User: The target is the ADP-ribose glycohydrolase OARD1: MAGSPNEDSEGSRITYVKGDLFACPKTDSLAHCISEDCRMGAGIAVLFKKKFGGVQELLSQQKKSGEVAVLKRDGRYIYYLITKKRASHKPTYENLQKSLEAMKSHCLKNGVTDLSMPRIGCGLDRLQWEHVSAMIEEVFDATDIRITVYTL

The starting minibinder has 71 residues: QTYEEIIAELEELEELVLEAARKHNDPSLREGGLEEVRIVARAFKNGVFDSNEEIQELIEFMREAIYALLQ

Predicted complex (target, then binder):
């Protein structure tokens, strides 16, 4: 029997790692959420700013909620999912899903096979990881992209 | 402000997250909010920030965001 409809699901399976996101393999692309104004003043976003810089480069891309801004650093991509208008706003599931779809499209066009990220949208942004993780699984289901989620 | 005072402020932020999470009965806020503060605390302990003013600005940003949840 050939043609199982689930043959490709292993490529988007989420793996969880306890540890420092920035200790991920240097070949992994990275993702996290920010606002349209590119203020990186909370949580892990500050560390992305310190490590990769590029605030003006991100602003020049003029991305809106539901889109993704991208930096290329050291042969890999750093994805900035734009999920809200201002840093003080709360993201929506609709905009997160749109941003994830935009990131998936960029990954496929550019040969990204491995993504590492925090529990995006959770914490002070108040999205629920149960729902966000299900959304990530659904968006990446038909791909061979491996996703690793880092937690402390 | 001293190293120990900054650590105490980060610990206070954790307590505020727990209070906000209880108010809203929100387990993702509890787990994720604690994680956000602890990521910053770990980075501070590892010397990531260039000055105490830098970490103090971040603490104030997070405190303001958490207080908004307590309103």
């Amino acid at each position: 029997m050939a043609g199982s409809p689930n043959e490709d699901s292993e490529g988007s399976r989420i793996t969880y790692v306890k540890g420092d996101l920035f200790a991920c393999p240097k070949t992994d692309s990275l993702a996290h959420c920010i606002s349209e104004d590119c203020r990186m003043g909370a949580g892990i976003a500050v560390l992305f700013k310190k490590k990769f810089g590029g605030v003006q480069e991100l602003l020049s891309q003029q991305k809106k909620s539901g889109e993704v801004a991208v930096l290329k650093r050291d042969g890999r991509y750093i994805y900035y999912l734009i999920t809200k208008k201002r840093a003080s706003h709360k993201p929506t599931y609709e905009n997160l899903q749109k941003s994830l779809e935009a990131m998936k499209s960029h990954c496929l066009k550019n040969g990204v096979t491995d993504l590492s990220m925090p529990r995006i949208g959770c914490g002070l942004d108040r999205l629920q990881w149960e729902h966000v993780s299900a959304m990530i699984e659904e968006v990446f289901d038909a791909t061979d992209i491996r996703i690793t989620v880092y937690t402390l | 402000q001293t190293y120990e005072e900054i650590i105490a402020e980060l610990e206070e932020l954790e307590e505020l997250v727990l209070e906000a999470a209880r108010k809203h009965n929100d387990p993702s806020l509890r787990e994720g909010g604690l994680e956000e503060v602890r990521i910053v605390a770990r980075a501070f302990k590892n010397g990531v920030f260039d000055s105490n003013e830098e970490i103090q600005e971040l603490i104030e940003f997070m405190r303001e965001a958490i207080y908004a949840l307590l309103q």

Where do they meet?

Advisor: Mainly the binder's second and third helices cover two target stretches, Arg39 to Lys50 and the loop around Leu124 and Arg126. The site mixes exposed backbone, hydrophobic side chains and positive charges. All structures and binding changes here are computed rather than measured.

User: What does Glu36→Asp do in helix 2?

Advisor: Glu36 touches target Leu124 and hydrogen-bonds to its backbone. Predicted binding is about unchanged, so Glu stays. Asp keeps both contacts and adds a backbone hydrogen bond with target Gly43, apparently to little effect.

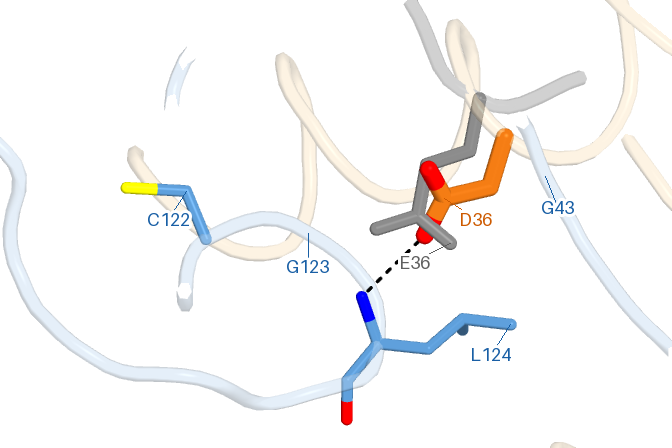
Glu36→Asp, with the old side chain gray, the new one orange, and target residues including Gly43 and Leu124 blue. Each close-up shows one of several predicted models, with close polar atoms joined by dashes; the discussion ignores those that don't recur across predictions.

User: And Phe49→Glu?

Advisor: This loop phenylalanine rests against target Lys50. The substitution is predicted to impair binding greatly. Glu finds no steady contact, suggesting that an opposite charge cannot replace the ring's packing.

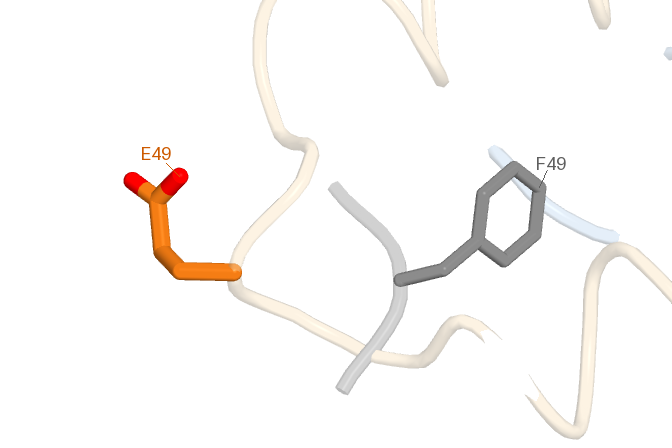
Phe49→Glu, with the old binder overlaid on the new pose and no target residue close enough to draw.

User: What about Phe61→Tyr in helix 3?

Advisor: Phe61 lies against target Arg39, Gly41 and Ala42. Tyr is predicted to be harmless, but is not adopted. It touches the same residues, so the hydroxyl seems to add little.

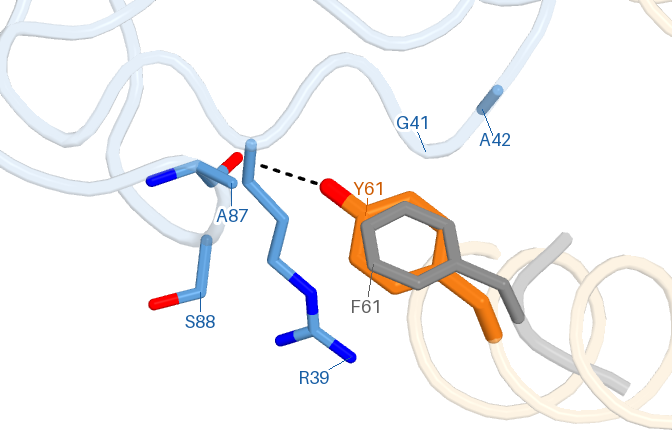
Phe61→Tyr beside target Arg39, Gly41 and Ala42.

User: How does Leu58→Asp with Ala65→Gln fare?

Advisor: In helix 3, Leu58 contacts target Ala42 and Val46, while Ala65 grazes target Leu124. The pair is predicted to improve binding, and this variant becomes the working design. Asp58 retains Val46, Gln65 reaches target Ser88, and binder Met62 now meets Ala42. Broader coverage may help, but neither substitution can be credited alone.

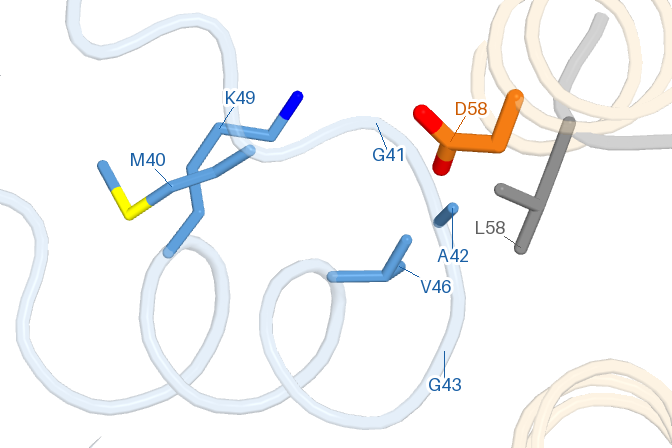
Leu58→Asp near target Ala42, Val46 and Lys49.

User: What does Glu36→Asp do on this background?

Advisor: Glu36 touches target Gly43 and Leu124, bonding to the latter's backbone. The calculation shows no real preference, so Glu remains. Asp preserves those contacts, suggesting either length fits.

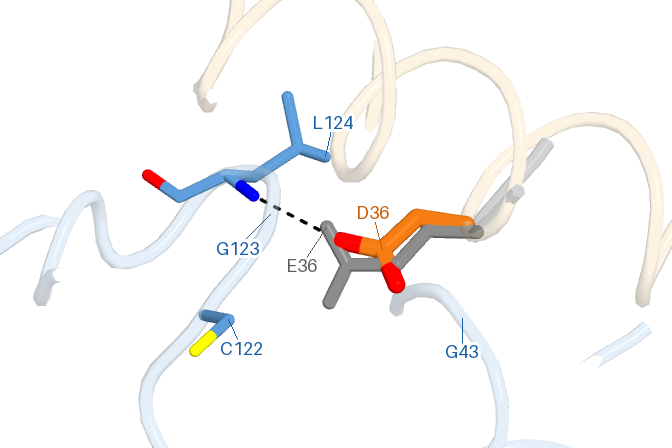
Glu36→Asp beside target Gly43 and Leu124.

User: And Leu29→Gln with Glu36→Ser?

Advisor: Both original helix 2 residues touch target Leu124. This variant is predicted to bind worse. Gln29 shifts to target Arg126, which loses its salt bridge with binder Asp26, and Ser36 lacks the hydrogen bond to Leu124. Either loss could contribute.

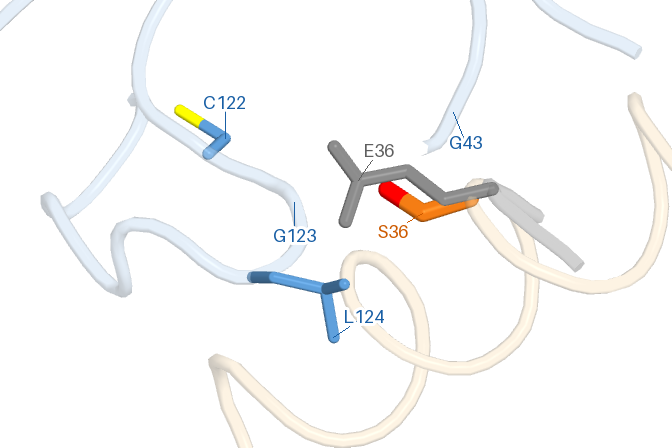
Glu36→Ser near target Gly43 and Leu124.

User: What about Gly33→Thr with Ile39→Met?

Advisor: In helix 2, Gly33 skims target Gly123 and Leu124, while Ile39 nestles among target Ile44, Leu47 and Leu152. The calculation strongly disfavors the pair. Thr33 hydrogen-bonds to Gly123, but Met39 keeps only Leu152, and binder Leu29 leaves Leu124. Crowding at the loop or poorer hydrophobic fit could be responsible.

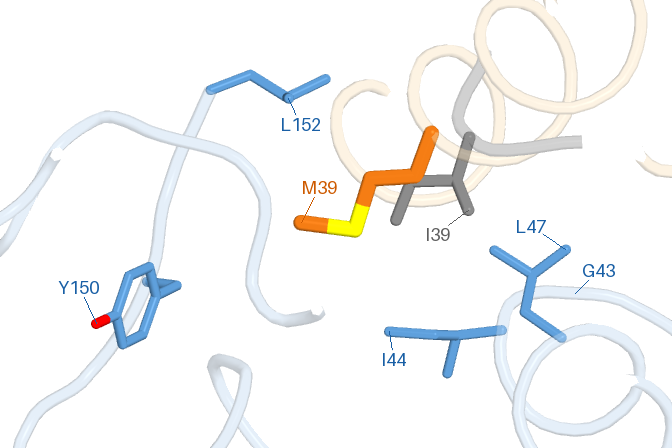
Ile39→Met among target Ile44, Leu47 and Leu152.

User: How does Ser28→Glu fare?

Advisor: Ser28, early in helix 2, contacts target Gln128. Glu is predicted to boost binding and joins the working design. It only brushes target Gly123, Leu127, Gln128 and Trp129, while polar contacts elsewhere are both gained and lost, so there is no clear explanation.

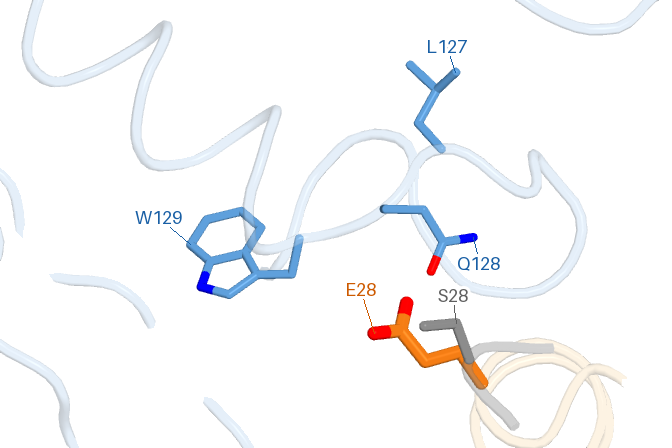
Ser28→Glu beside target Leu127, Gln128 and Trp129.

User: And Glu36→Asp with Glu28 present?

Advisor: Glu36 now hydrogen-bonds with the backbones of target Gly43 and Leu124. Here Asp is favored by the calculation and is carried forward. It makes the same contacts, so they do not explain why a previously neutral substitution helps. Its effect may depend on the surrounding sequence.

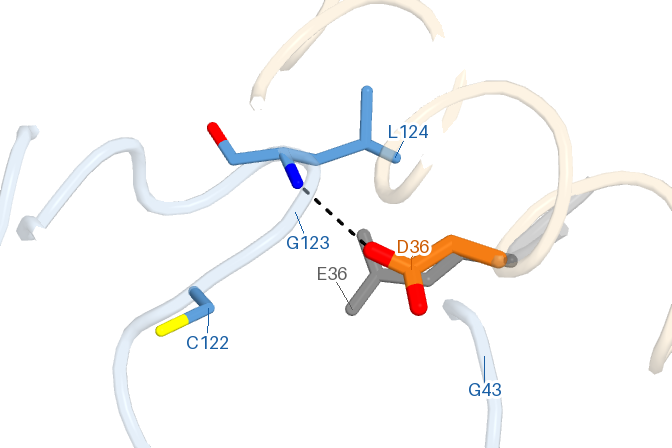
Glu36→Asp with target Gly43, Gly123 and Leu124.

User: What do Glu35→Gln and Asp58→Ser do together?

Advisor: Glu35 touches target Leu152, while Asp58 meets target Gly41 and Val46 and forms a salt bridge with Lys49. Predicted binding hardly moves, and neither is kept. Gln35 retains Leu152, and Ser58 hydrogen-bonds to the Gly41 backbone, perhaps offsetting the lost bridge.

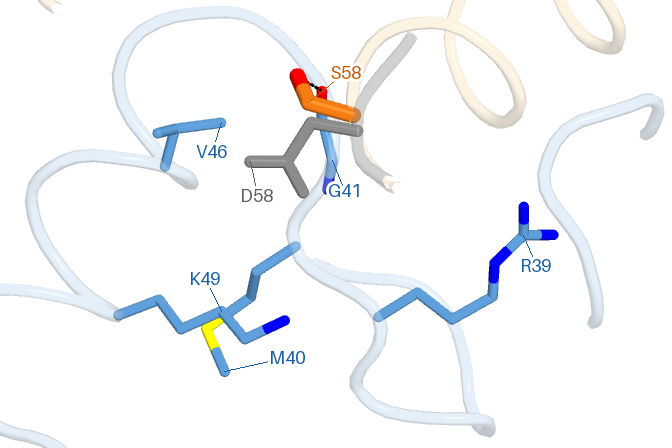
Asp58→Ser near target Gly41, Val46 and Lys49.

User: And Glu57→Gln with Leu69→Gln?

Advisor: In helix 3, Glu57 scarcely reaches target Arg39, and Leu69 leans on target Arg126. The pair is predicted to diminish binding. Both glutamines keep those partners, leaving the cause unclear, though less negative charge or less hydrophobic surface could matter.

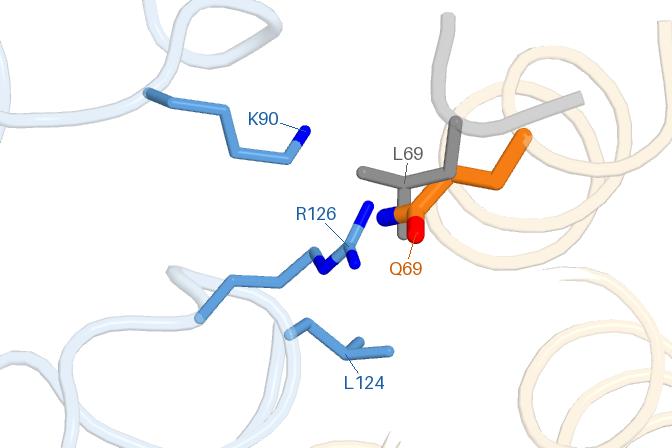
Leu69→Gln near target Lys90, Leu124 and Arg126.

User: What about Gly33→Met?

Advisor: Gly33 makes only glancing contact with target Gly123 and Leu124. Met is predicted to be very harmful. It presses against both, but binder His24 and Asp26 lose their interactions with target Arg126, and binder Leu29 loses Leu124. Added bulk probably pushes the loop away, as Thr may also do.

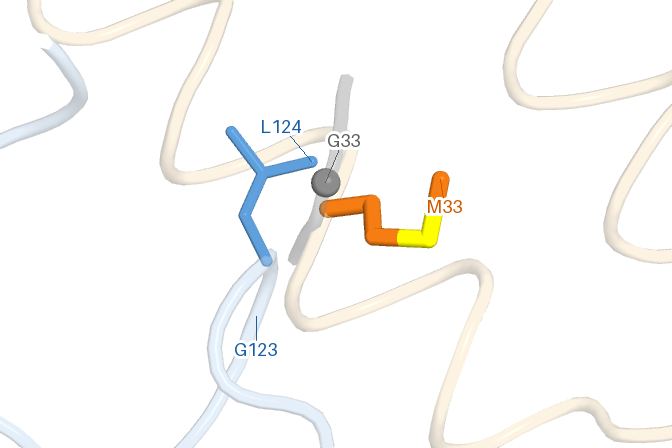
Gly33→Met beside target Gly123 and Leu124.

User: How does Glu54→Gln fare?

Advisor: Glu54, in helix 3, forms a salt bridge with target Lys50. The variant is predicted to bind about equally, so Glu stays. Gln hydrogen-bonds to that lysine, which apparently suffices.

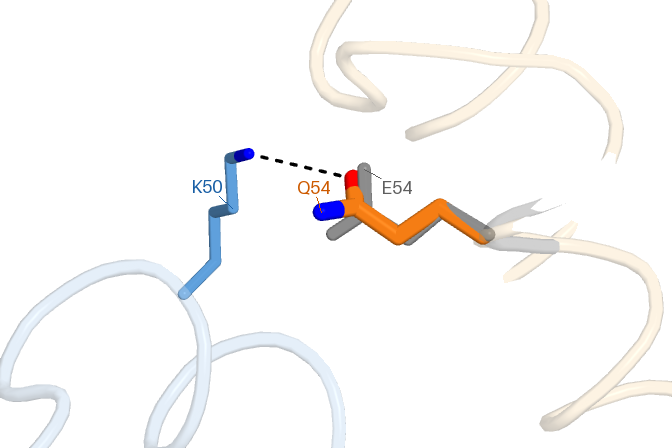
Glu54→Gln beside target Lys50.

User: And Ile39→Glu?

Advisor: Ile39 sits against target Gly43, Ile44, Leu47 and Leu152. Binding is predicted to be far worse. Glu loses Leu152 and keeps the others, probably paying to bury a charge among hydrophobic side chains.

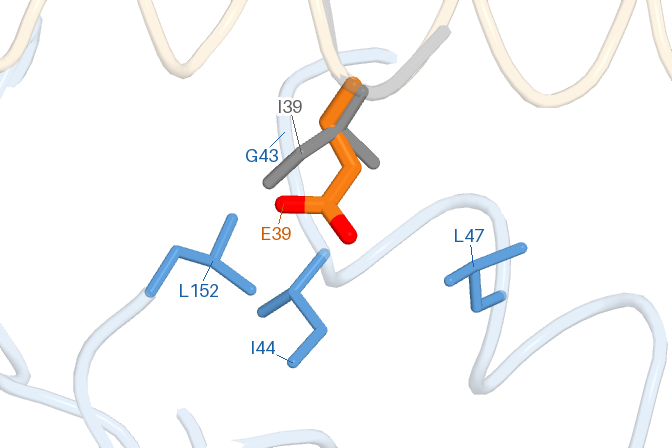
Ile39→Glu among target Gly43, Ile44, Leu47 and Leu152.

User: What does Phe61→Leu do?

Advisor: The ring now covers target Arg39, Gly41, Ala42 and Ala87. Leu is predicted to impair binding. It misses Ala42, and binder Glu64 loses its salt bridge with Arg39. A flat ring likely fits this surface better.

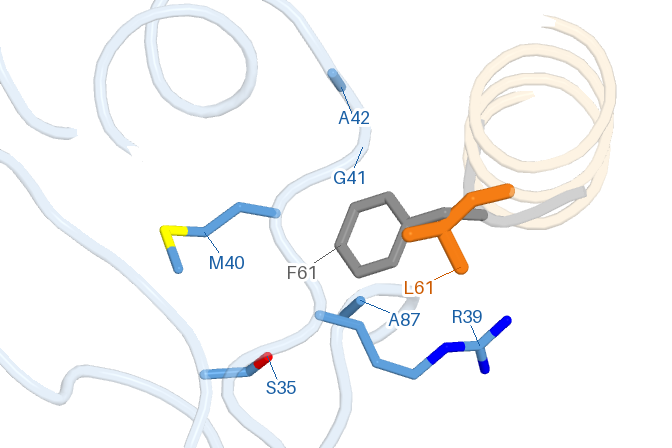
Phe61→Leu near target Arg39, Gly41, Ala42 and Ala87.

User: What about Glu28→Ala?

Advisor: Glu28 lightly touches target Leu127, Gln128 and Trp129. Ala is strongly disfavored by the calculation. It grazes only Gln128, and elsewhere binder Gln65 loses a hydrogen bond to target Asp125. The sparse local contacts do not explain so large an effect.

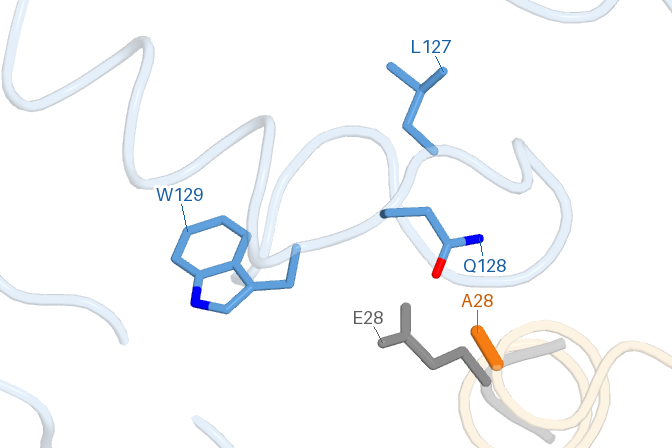
Glu28→Ala beside target Leu127, Gln128 and Trp129.

User: And Ala43→Gly with Phe61→Trp?

Advisor: Binder Ala43, in helix 2, just reaches target Leu47, while Phe61 covers the patch around target Ala42. This variant is predicted to bind much worse. Trp loses Ala42, and binder Asp36 loses its backbone bond with target Gly43. The ring may be too large, or glycine may loosen the helix; the two cannot be separated.

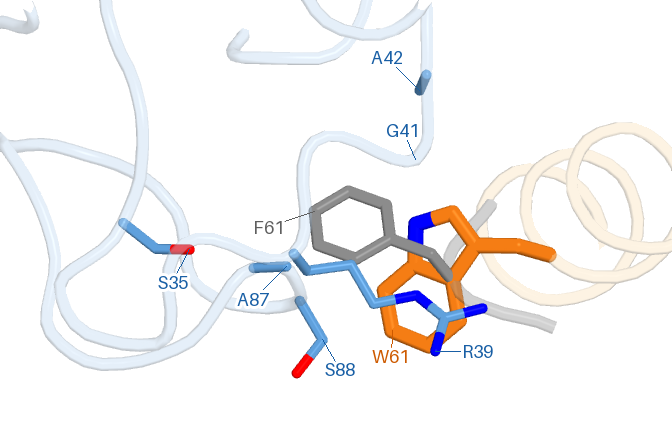
Phe61→Trp near target Arg39, Gly41, Ala42 and Ala87.

User: Which design comes out best overall?

Advisor: The one carrying Ser28→Glu, Glu36→Asp, Leu58→Asp and Ala65→Gln, predicted to bind far better than the start, with a confidently modelled interface: QTYEEIIAELEELEELVLEAARKHNDPELREGGLEDVRIVARAFKNGVFDSNEEIQEDIEFMREQIYALLQ

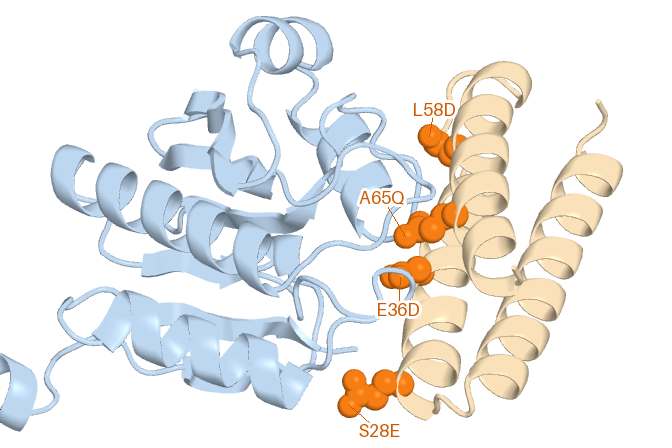
The final complex, with the target pale blue, the binder pale orange and the substituted side chains as orange spheres.

User: What does this target want from a binder?

Advisor: The predictions favor hydrophobic anchors: binder Ile39 against target Ile44, Leu47 and Leu152, Phe49 near target Val46 and Lys50, and Phe or Tyr at 61 over target Gly41 and Ala42. Facing the target's Leu124 loop, they favor tiny Gly33, an acid at 36 that bonds to backbone (Asp in the final context), and Glu28, for unclear reasons.

Polar binder residues at 54 and 58 suit the edge near target Lys49 and Lys50, where neutral hydrogen-bonding groups also appear tolerated. Asp58 and Gln65 are favored as a pair. The predictions argue against bulk at 33, Glu at 39 or 49, Leu at 61 and Ala at 28.